Target: CdiI C-terminal domain-containing protein, from Actinomycetes

Target sequence: MEVASLDPPPRMRDAVGATGRITIGDFSEIFFMDLSYWGVDQYERSWRSALRHLLSGDGSISCLVSSITEPSTSNFVFTWPLYRLTEDVAVRNSILFLDELDSPFDAEQPWKSVRPRRVTDEDGDRISEWRVSIAAIREFLVGPPASSAE

Starting minibinder: MKKIRNLYQILQIKVEEAGNDKEVLEFYDIFMDYLQKKKDEGDDDDEEEYEELLKELEELKKKI

Predicted structure:
């Protein structure tokens, strides 16, 4: 996990945010990190908490937050849901619509808002996902955070 | 709705960086369905803003 730039991308010149990059094994994606509610440190701490939750044995489902604004005044959170499988983890890309959740969104435990894994959508089409190994997740957790101050 | 504008900007980044138009088109469709639903609910003072965002998303979708 790393921050690629503290400047917004070219098309986002008026936004308050940064361009981020997440890399876990072969999964890599560039994304917009909204900085109006969380700082970079909070995003990284949330990712590490979500990955520890996934590995703890109490959770087969977890969630990385890629972009969040104040939940009390926001309708959306961008996420990467994580589903622990037999040998690896499925990674998806999803929008959480906060006014459609069964219970209030908990930014400290975002995995509580993630629905169980479905292989196909309501139209019968396969839902796109990536796969990462448990070993790659462990390697990420032992690495230093992108904002390491030491 | 300033939060909706931020979401629109996030979708623009996904268009530019993903390299996979299918996933990006799925996100546009999901978001447009949500906005259309909110516009159709009828009592929201933001109806004109939802219409504007829907038009902007349609224009971006055409560029994919």
């Amino acid at each position: 996990m790393e921050v690629a730039s503290l400047d917004p991308p070219p098309r986002m010149r008026d936004a308050v945010g940064a361009t981020g990059r997440i890399t876990i094994g072969d999964f890599s994606e560039i994304f917009f990190m909204d900085l109006s509610y969380w700082g970079v440190d909070q995003y990284e701490r949330s990712w590490r908490s979500a990955l520890r939750h996934l590995l703890s044995g109490d959770g087969s489902i977890s969630c990385l937050v890629s972009s969040i604004t104040e939940p009390s005044t926001s309708n959306f959170v961008f996420t990467w849901p994580l589903y622990r499988l037999t040998e690896d983890v499925a990674v998806r890309n999803s929008i959480l619509f906060l006014d459609e959740l069964d219970s209030p969104f908990d930014a400290e435990q975002p995995w509580k808002s993630v629905r169980p894994r479905r292989v196909t959508d309501e139209d019968g089409d396969r839902i796109s996902e990536w796969r990462v190994s448990i070993a790659a997740i462990r390697e990420f957790l032992v690495g230093p955070p992108a904002s390491s101050a030491e | 709705m300033k939060k909706i504008r931020n979401l629109y900007q996030i979708l623009q980044i996904k268009v530019e960086e993903a390299g996979n138009d299918k996933e990006v088109l799925e996100f546009y469709d999901i978001f447009m369905d949500y906005l259309q639903k909110k516009k159709d609910e009828g009592d929201d003072d933001d109806e004109e803003e939802y219409e504007e965002l829907l038009k902007e998303l349609e224009e971006l979708k055409k560029k994919i």

Every structure and every effect on binding described here is a computer prediction, not a measurement.

## Candidate 1

Q: Predicted binding after mutating the binder from E to K at position 16, F to N at 27 and K to D at 38?

A: Down. These mutations span both helices, but neither design has a reliably placed complex, so contacts cannot explain the drop. The starting design remains the parent.

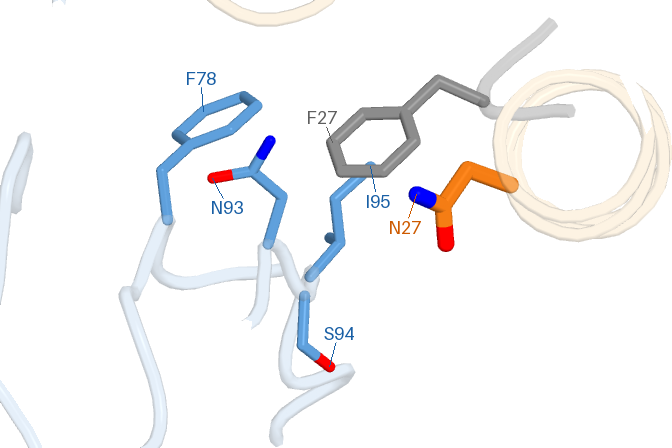
F to N at position 27 near target F78, N93 and I95, with the old side chain gray, the new one orange and the target blue. Throughout, dashed lines are the polar contacts of just the one model drawn; the text goes by what most predictions agree on, which may be fewer bonds.

## Candidate 2

Q: With K to S at position 14 and K to Y at 38, is the binder expected to hold on as well as before?

A: No, less well. With one lysine removed from each helix, the binding arrangement is still uncertain, as is the cause. The parent stays.

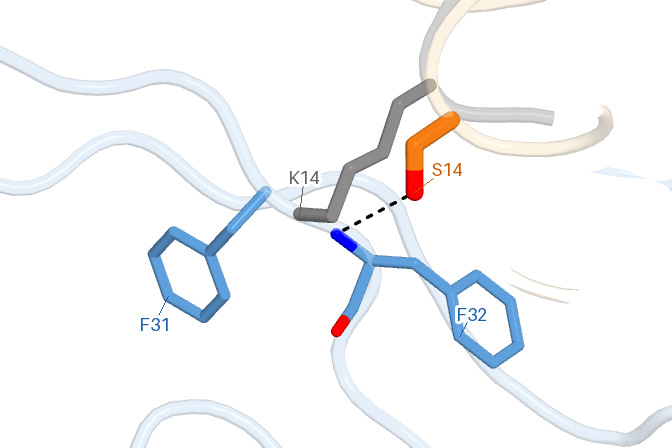
K to S at position 14 near target F31 and F32, with the old binder laid onto the new pose.

## Candidate 3

Q: How does Y to H at position 34 look for binding?

A: Poor; predicted binding deteriorates. Helix 2 gets a smaller, more polar ring, but there are no dependable contacts to interpret. Y34 is kept.

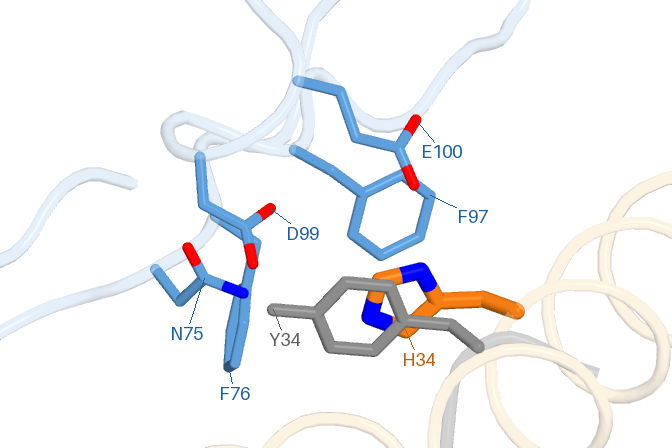
Y to H at position 34 near target F76, F97 and D99.

## Candidate 4

Q: Predicted binding after A to N at position 18 and E to Q at 26?

A: Up. The binder now settles into a credible position. On helix 1, N18 lies against target E29 and I30 and hydrogen-bonds to the latter's backbone. On helix 2, Q26 bonds to the backbone of target R126 and S128. Both amides can donate hydrogen bonds, unlike the old side chains, and may anchor the helices, though neither is tested alone. This becomes the parent.

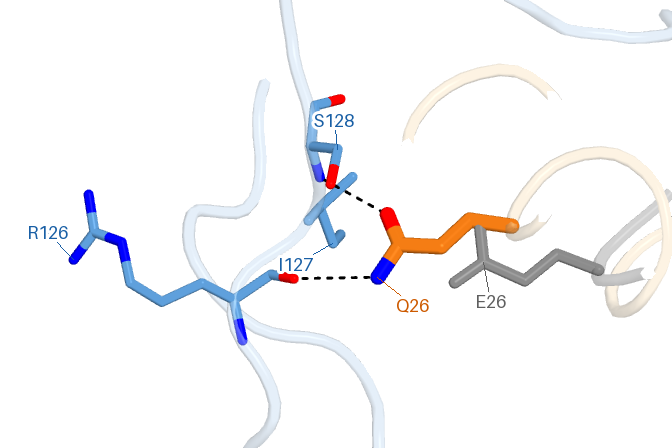
E to Q at position 26 with target R126, I127 and S128.

## Candidate 5

Q: Does the modelled hold survive Q to N at position 9, Q to I at 26 and F to Y at 27?

A: No, it weakens, and the binder's placement becomes uncertain. Isoleucine cannot make side-chain hydrogen bonds with target S128, while tyrosine adds a hydroxyl where binder F27 meets the nonpolar target F78 and I95. Either could hurt, as could shortening binder Q9 beside target M12. The parent stays.

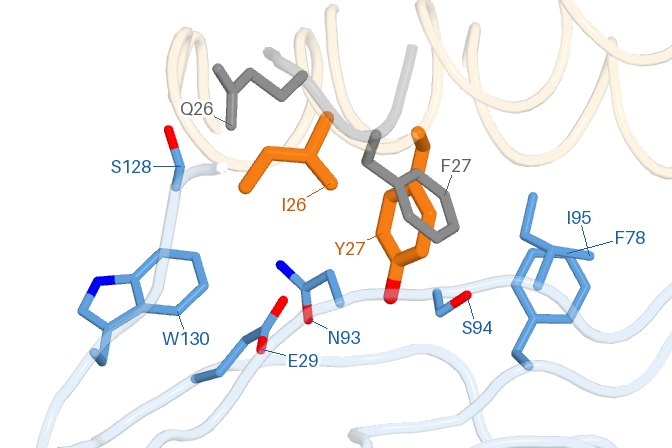
F to Y at position 27 and Q to I at 26 with target F78, I95 and S128.

## Candidate 6

Q: How do K to Q at position 22 and F to W at 27 look for binding?

A: Unfavorable; computed binding falls, and no clear arrangement emerges. The parent's K22 only grazes target S128, so the likelier problem is tryptophan's bulk among target F78, N93, S94 and I95. Neither mutation is kept.

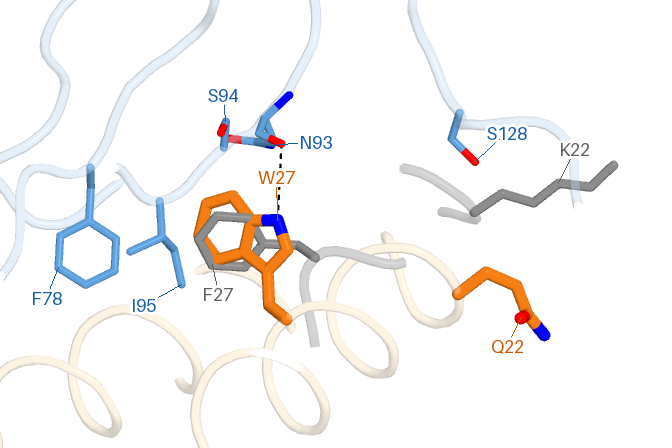
F to W at position 27 and K to Q at 22 with target F78, I95 and S128.

## Candidate 7

Q: Predicted binding after N to L at position 6, F to M at 27 and F to L at 31?

A: Up, by a lot. Position 6 trades target M12 for F76, pairing leucine with an aromatic ring. M27 keeps the old phenylalanine's partners, while L31 leaves target F76 and I95 but retains F97. Binder L11, Q12 and I13 gain contacts with target F78, R11 and M12, respectively. Slimmer side chains on helix 2 may let helix 1 seat better, but the credit belongs to the group. This is the new parent.

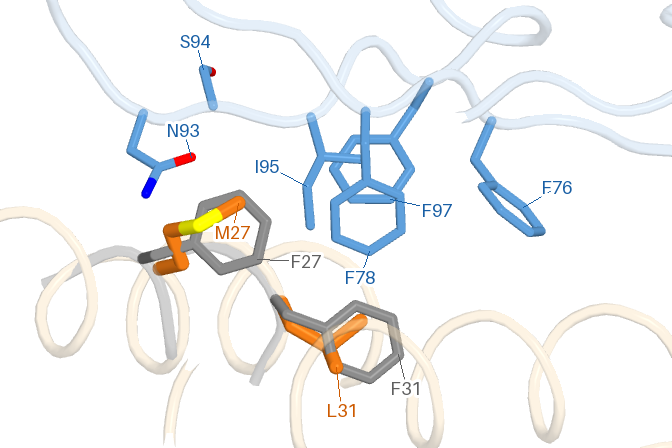
F to M at position 27 and F to L at 31 with target F76, F78, I95 and F97.

## Candidate 8

Q: With L to W at position 11, is the binder predicted to hold on as well as before?

A: Yes, about as well. Either side chain rests on target F78. Binder L31 gains target I95, but the hydrogen bond from binder Q12 to target R11 goes, and binder D29 nears the like-charged target D121. Gains and losses may cancel. The parent keeps L11.

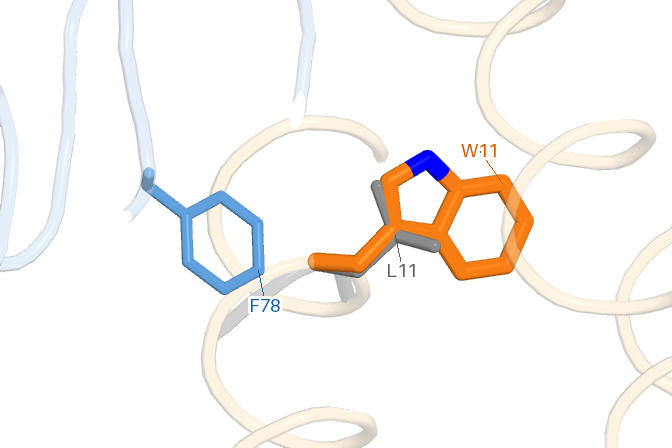
L to W at position 11 with target F78.

## Candidate 9

Q: How do K to I at position 3 and Y to H at 34 look for binding?

A: Poor; modelled binding declines. I3, in the binder's opening loop, adds contact with target F76. H34 still touches target F97 and bonds to E100, but lacks tyrosine's hydrogen bonds to target N75 and D99. Its shorter reach is a plausible cause. The parent stays.

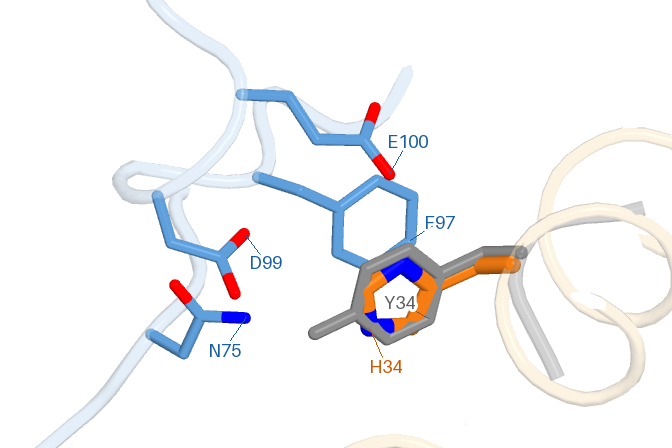
Y to H at position 34 with target N75, F97, D99 and E100.

## Candidate 10

Q: Computed binding after Q to M at position 9 and L to V at 31?

A: Sharply down. M9 spreads beyond target M12 to P9 and F32, while the shorter V31 leaves target F97 and only brushes I95. The binder shifts, pulling its L11 off target F78 and its I13 off target P9 and M12. Extra local contact seems to come at the expense of overall fit. Both mutations are dropped.

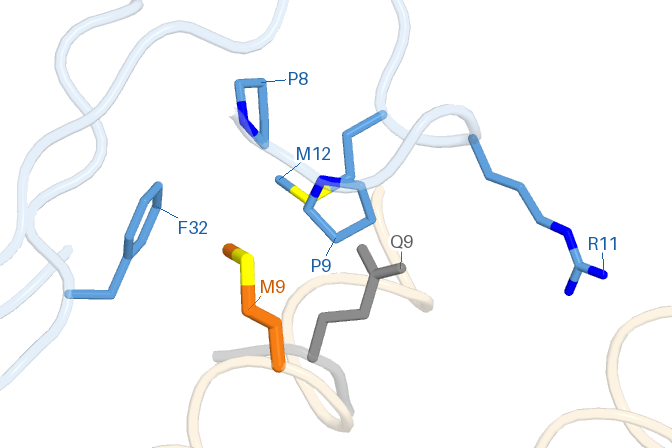
Q to M at position 9 with target P9, M12 and F32.

## Candidate 11

Q: Is the predicted hold as good with Q to A at position 9, L to P at 11 and K to Y at 38?

A: No, it is far weaker, and the binder has no trustworthy placement. Proline probably disrupts helix 1 where it meets target F78. Alanine also offers less to target M12, and tyrosine cannot replace lysine's salt bridge to target D99. The parent stays.

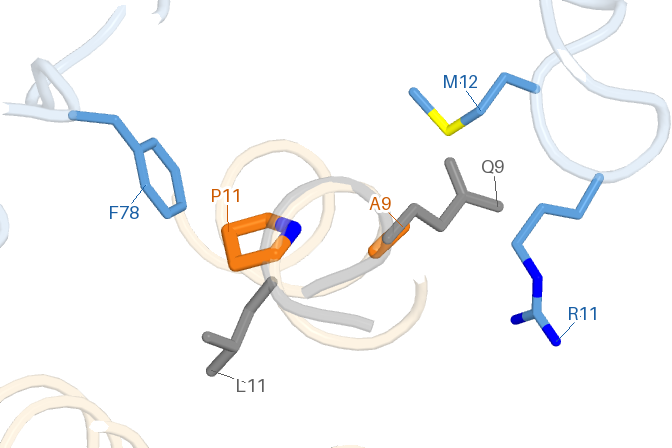
Q to A at position 9 and L to P at 11, laid onto the parent's pose, with target R11, M12 and F78.

## Candidate 12

Q: How does M to Q at position 27 look for binding?

A: Very poor; predicted binding drops steeply. Methionine touches target F78, N93, S94 and I95, whereas glutamine keeps only N93, adding a hydrogen bond to it. Binder K14 also loses target F78. Since methionine and glutamine are similar in size, this single mutation suggests that the site needs nonpolar contact more than a hydrogen bond. M27 is kept.

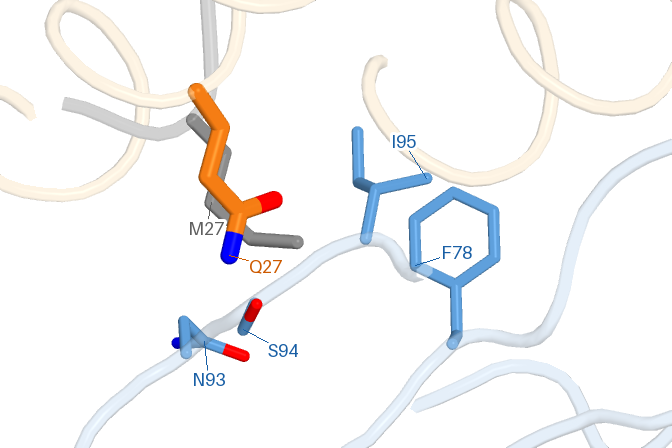
M to Q at position 27 with target F78, N93, S94 and I95.

## Candidate 13

Q: Modelled binding after E to F at position 16, E to Q at 17 and Y to F at 34?

A: Far down, with the binder's position now in doubt. F16 cannot form the salt bridge to target R11, and F34 lacks the hydroxyl for bonding to target N75 and D99. Position 17, beside target I30 in the parent, loses its charge. Any of these may contribute, and none is kept.

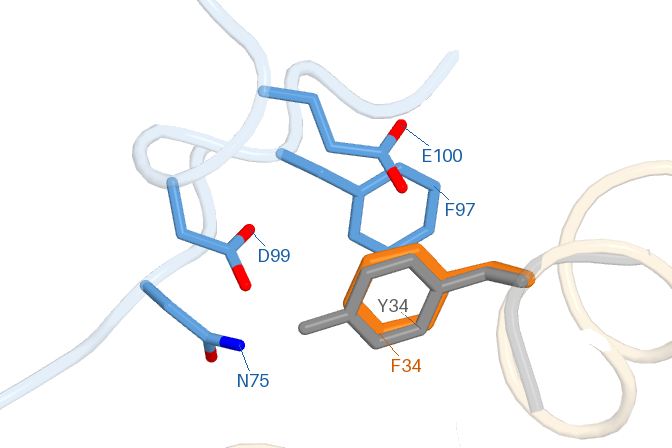
Y to F at position 34, laid onto the parent's pose, with target N75, F97 and D99.

## Candidate 14

Q: With K to M at position 3, L to Q at 7 and K to A at 14, is the binder expected to hold on as well?

A: No, much less well. M3 adds contacts with target T69 and T73. Q7 gains hydrogen bonds but gives up target I95 and F97, and A14 loses both the salt bridge to target E29 and the bond to N93. The lost nonpolar contact and charge pairing probably outweigh the gains. The parent stays.

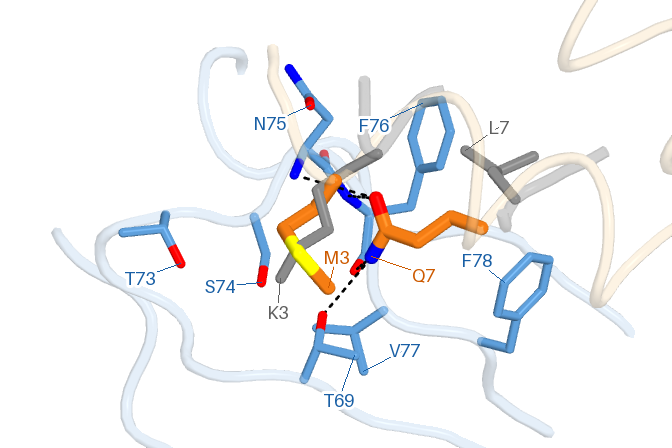
L to Q at position 7 and K to M at 3 with target T69, T73, F76 and F78.

## Candidate 15

Q: How does M to Y at position 1 look for binding?

A: Poor; computed binding weakens. Methionine at the binder's tip lies against target loop residues S74 and N75, while tyrosine finds no lasting partner. A flexible side chain may follow this loop better than a ring. M1 is kept.

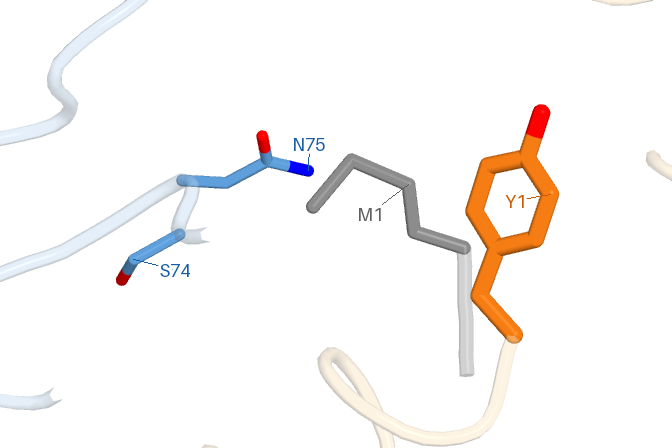
M to Y at position 1 with target S74 and N75.

## Candidate 16

Q: Predicted binding after L to M at position 7?

A: Up. Methionine loses target I95 but stays against F76, F78 and F97, and binder K3 gains a backbone hydrogen bond to target N75. The unbranched, still nonpolar side chain may adapt to the three rings and let the neighboring loop settle. This becomes the parent.

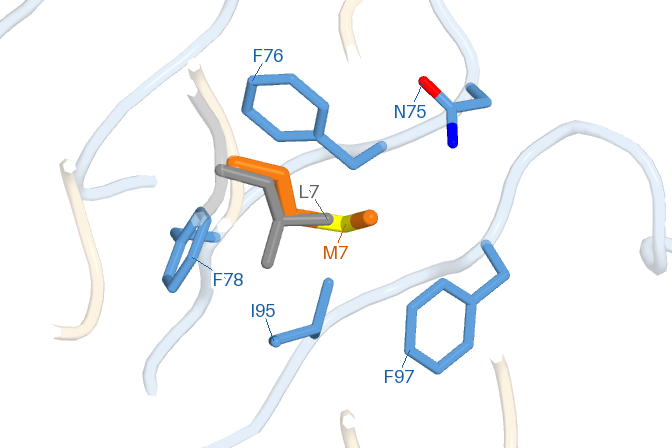
L to M at position 7 with target N75, F76, F78 and F97.

## Candidate 17

Q: Does the binder keep its modelled hold after E to Q at position 23?

A: No, it holds on less well. Both side chains touch target S128, E129 and W130, so local contacts do not explain the result. Farther away, binder K3 swaps its backbone bond to target N75 for a bond to T69, and binder K2 and I10 lose target N75 and S67, respectively. E23 is kept.

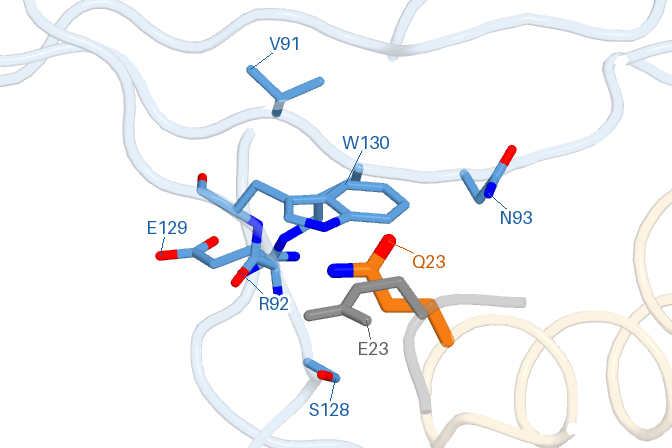
E to Q at position 23 with target S128, E129 and W130.

## Candidate 18

Q: How do Q to R at position 12, E to Q at 23 and Q to E at 26 look for binding?

A: Poor; predicted binding deteriorates. Q23 and E26 add hydrogen bonds to target E129 and S128, but R12 puts a positive charge beside target R11, and binder K3 again loses its backbone bond to target N75. Repulsion may contribute, although the mutation at 23 is already unfavorable alone. The parent stays.

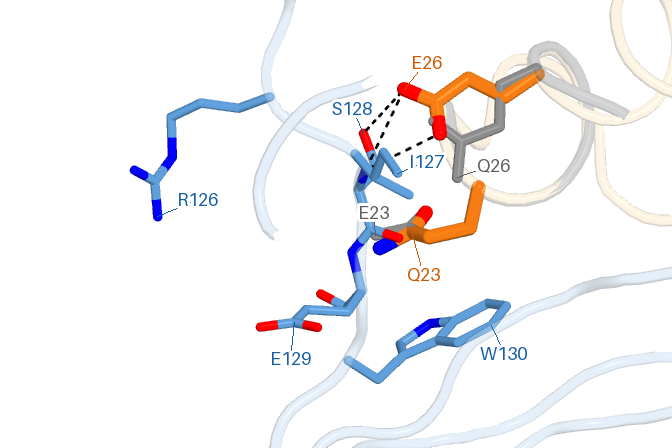
E to Q at position 23 and Q to E at 26 with target S128, E129 and W130.

## What the target wants

The best design is candidate 16, predicted to bind far better than the start. It carries the mutations of candidates 4, 7 and 16, giving L6, M7, N18, Q26, M27 and L31.

Final sequence: MKKIRLMYQILQIKVEENGNDKEVLQMYDILMDYLQKKKDEGDDDDEEEYEELLKELEELKKKI

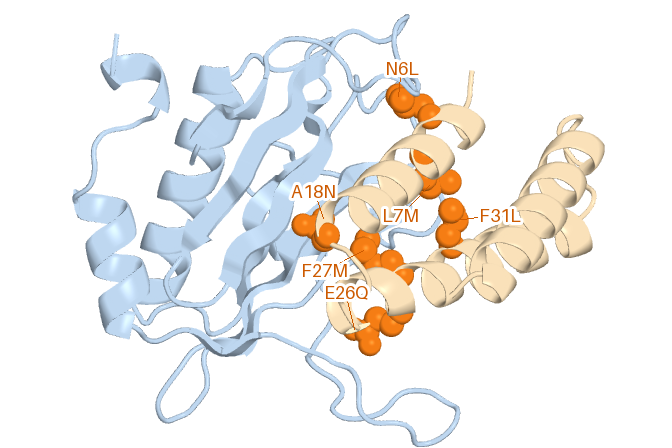
The final complex, with the target pale blue, the binder pale orange and side chains that differ from the start as orange spheres.

The predictions favor a nonpolar center, with binder L6, M7, I10, L11, M27 and I30 covering target F76, F78, I95 and F97. Flexible methionine does best among the residues tried at 7 and 27. Binder I13 extends this surface to target P9, M12 and F32.

Around that center, they favor amides at binder positions 18 and 26 for bonding to the target backbone, and tyrosine at 34 for reaching target N75 and D99. Binder K14, E16, K37 and K38 pair with the opposite charges of target E29, R11, E100 and D99, respectively. Single mutations also support keeping binder M1 and E23.

The clearest thing to avoid is a polar side chain at 27. Combined mutations argue, less directly, against large rings there, glutamine at 7, proline in helix 1, removing salt bridges and placing a positive charge beside target R11. Added hydrogen bonds do not rescue predicted binding when nonpolar contact at the center is lost.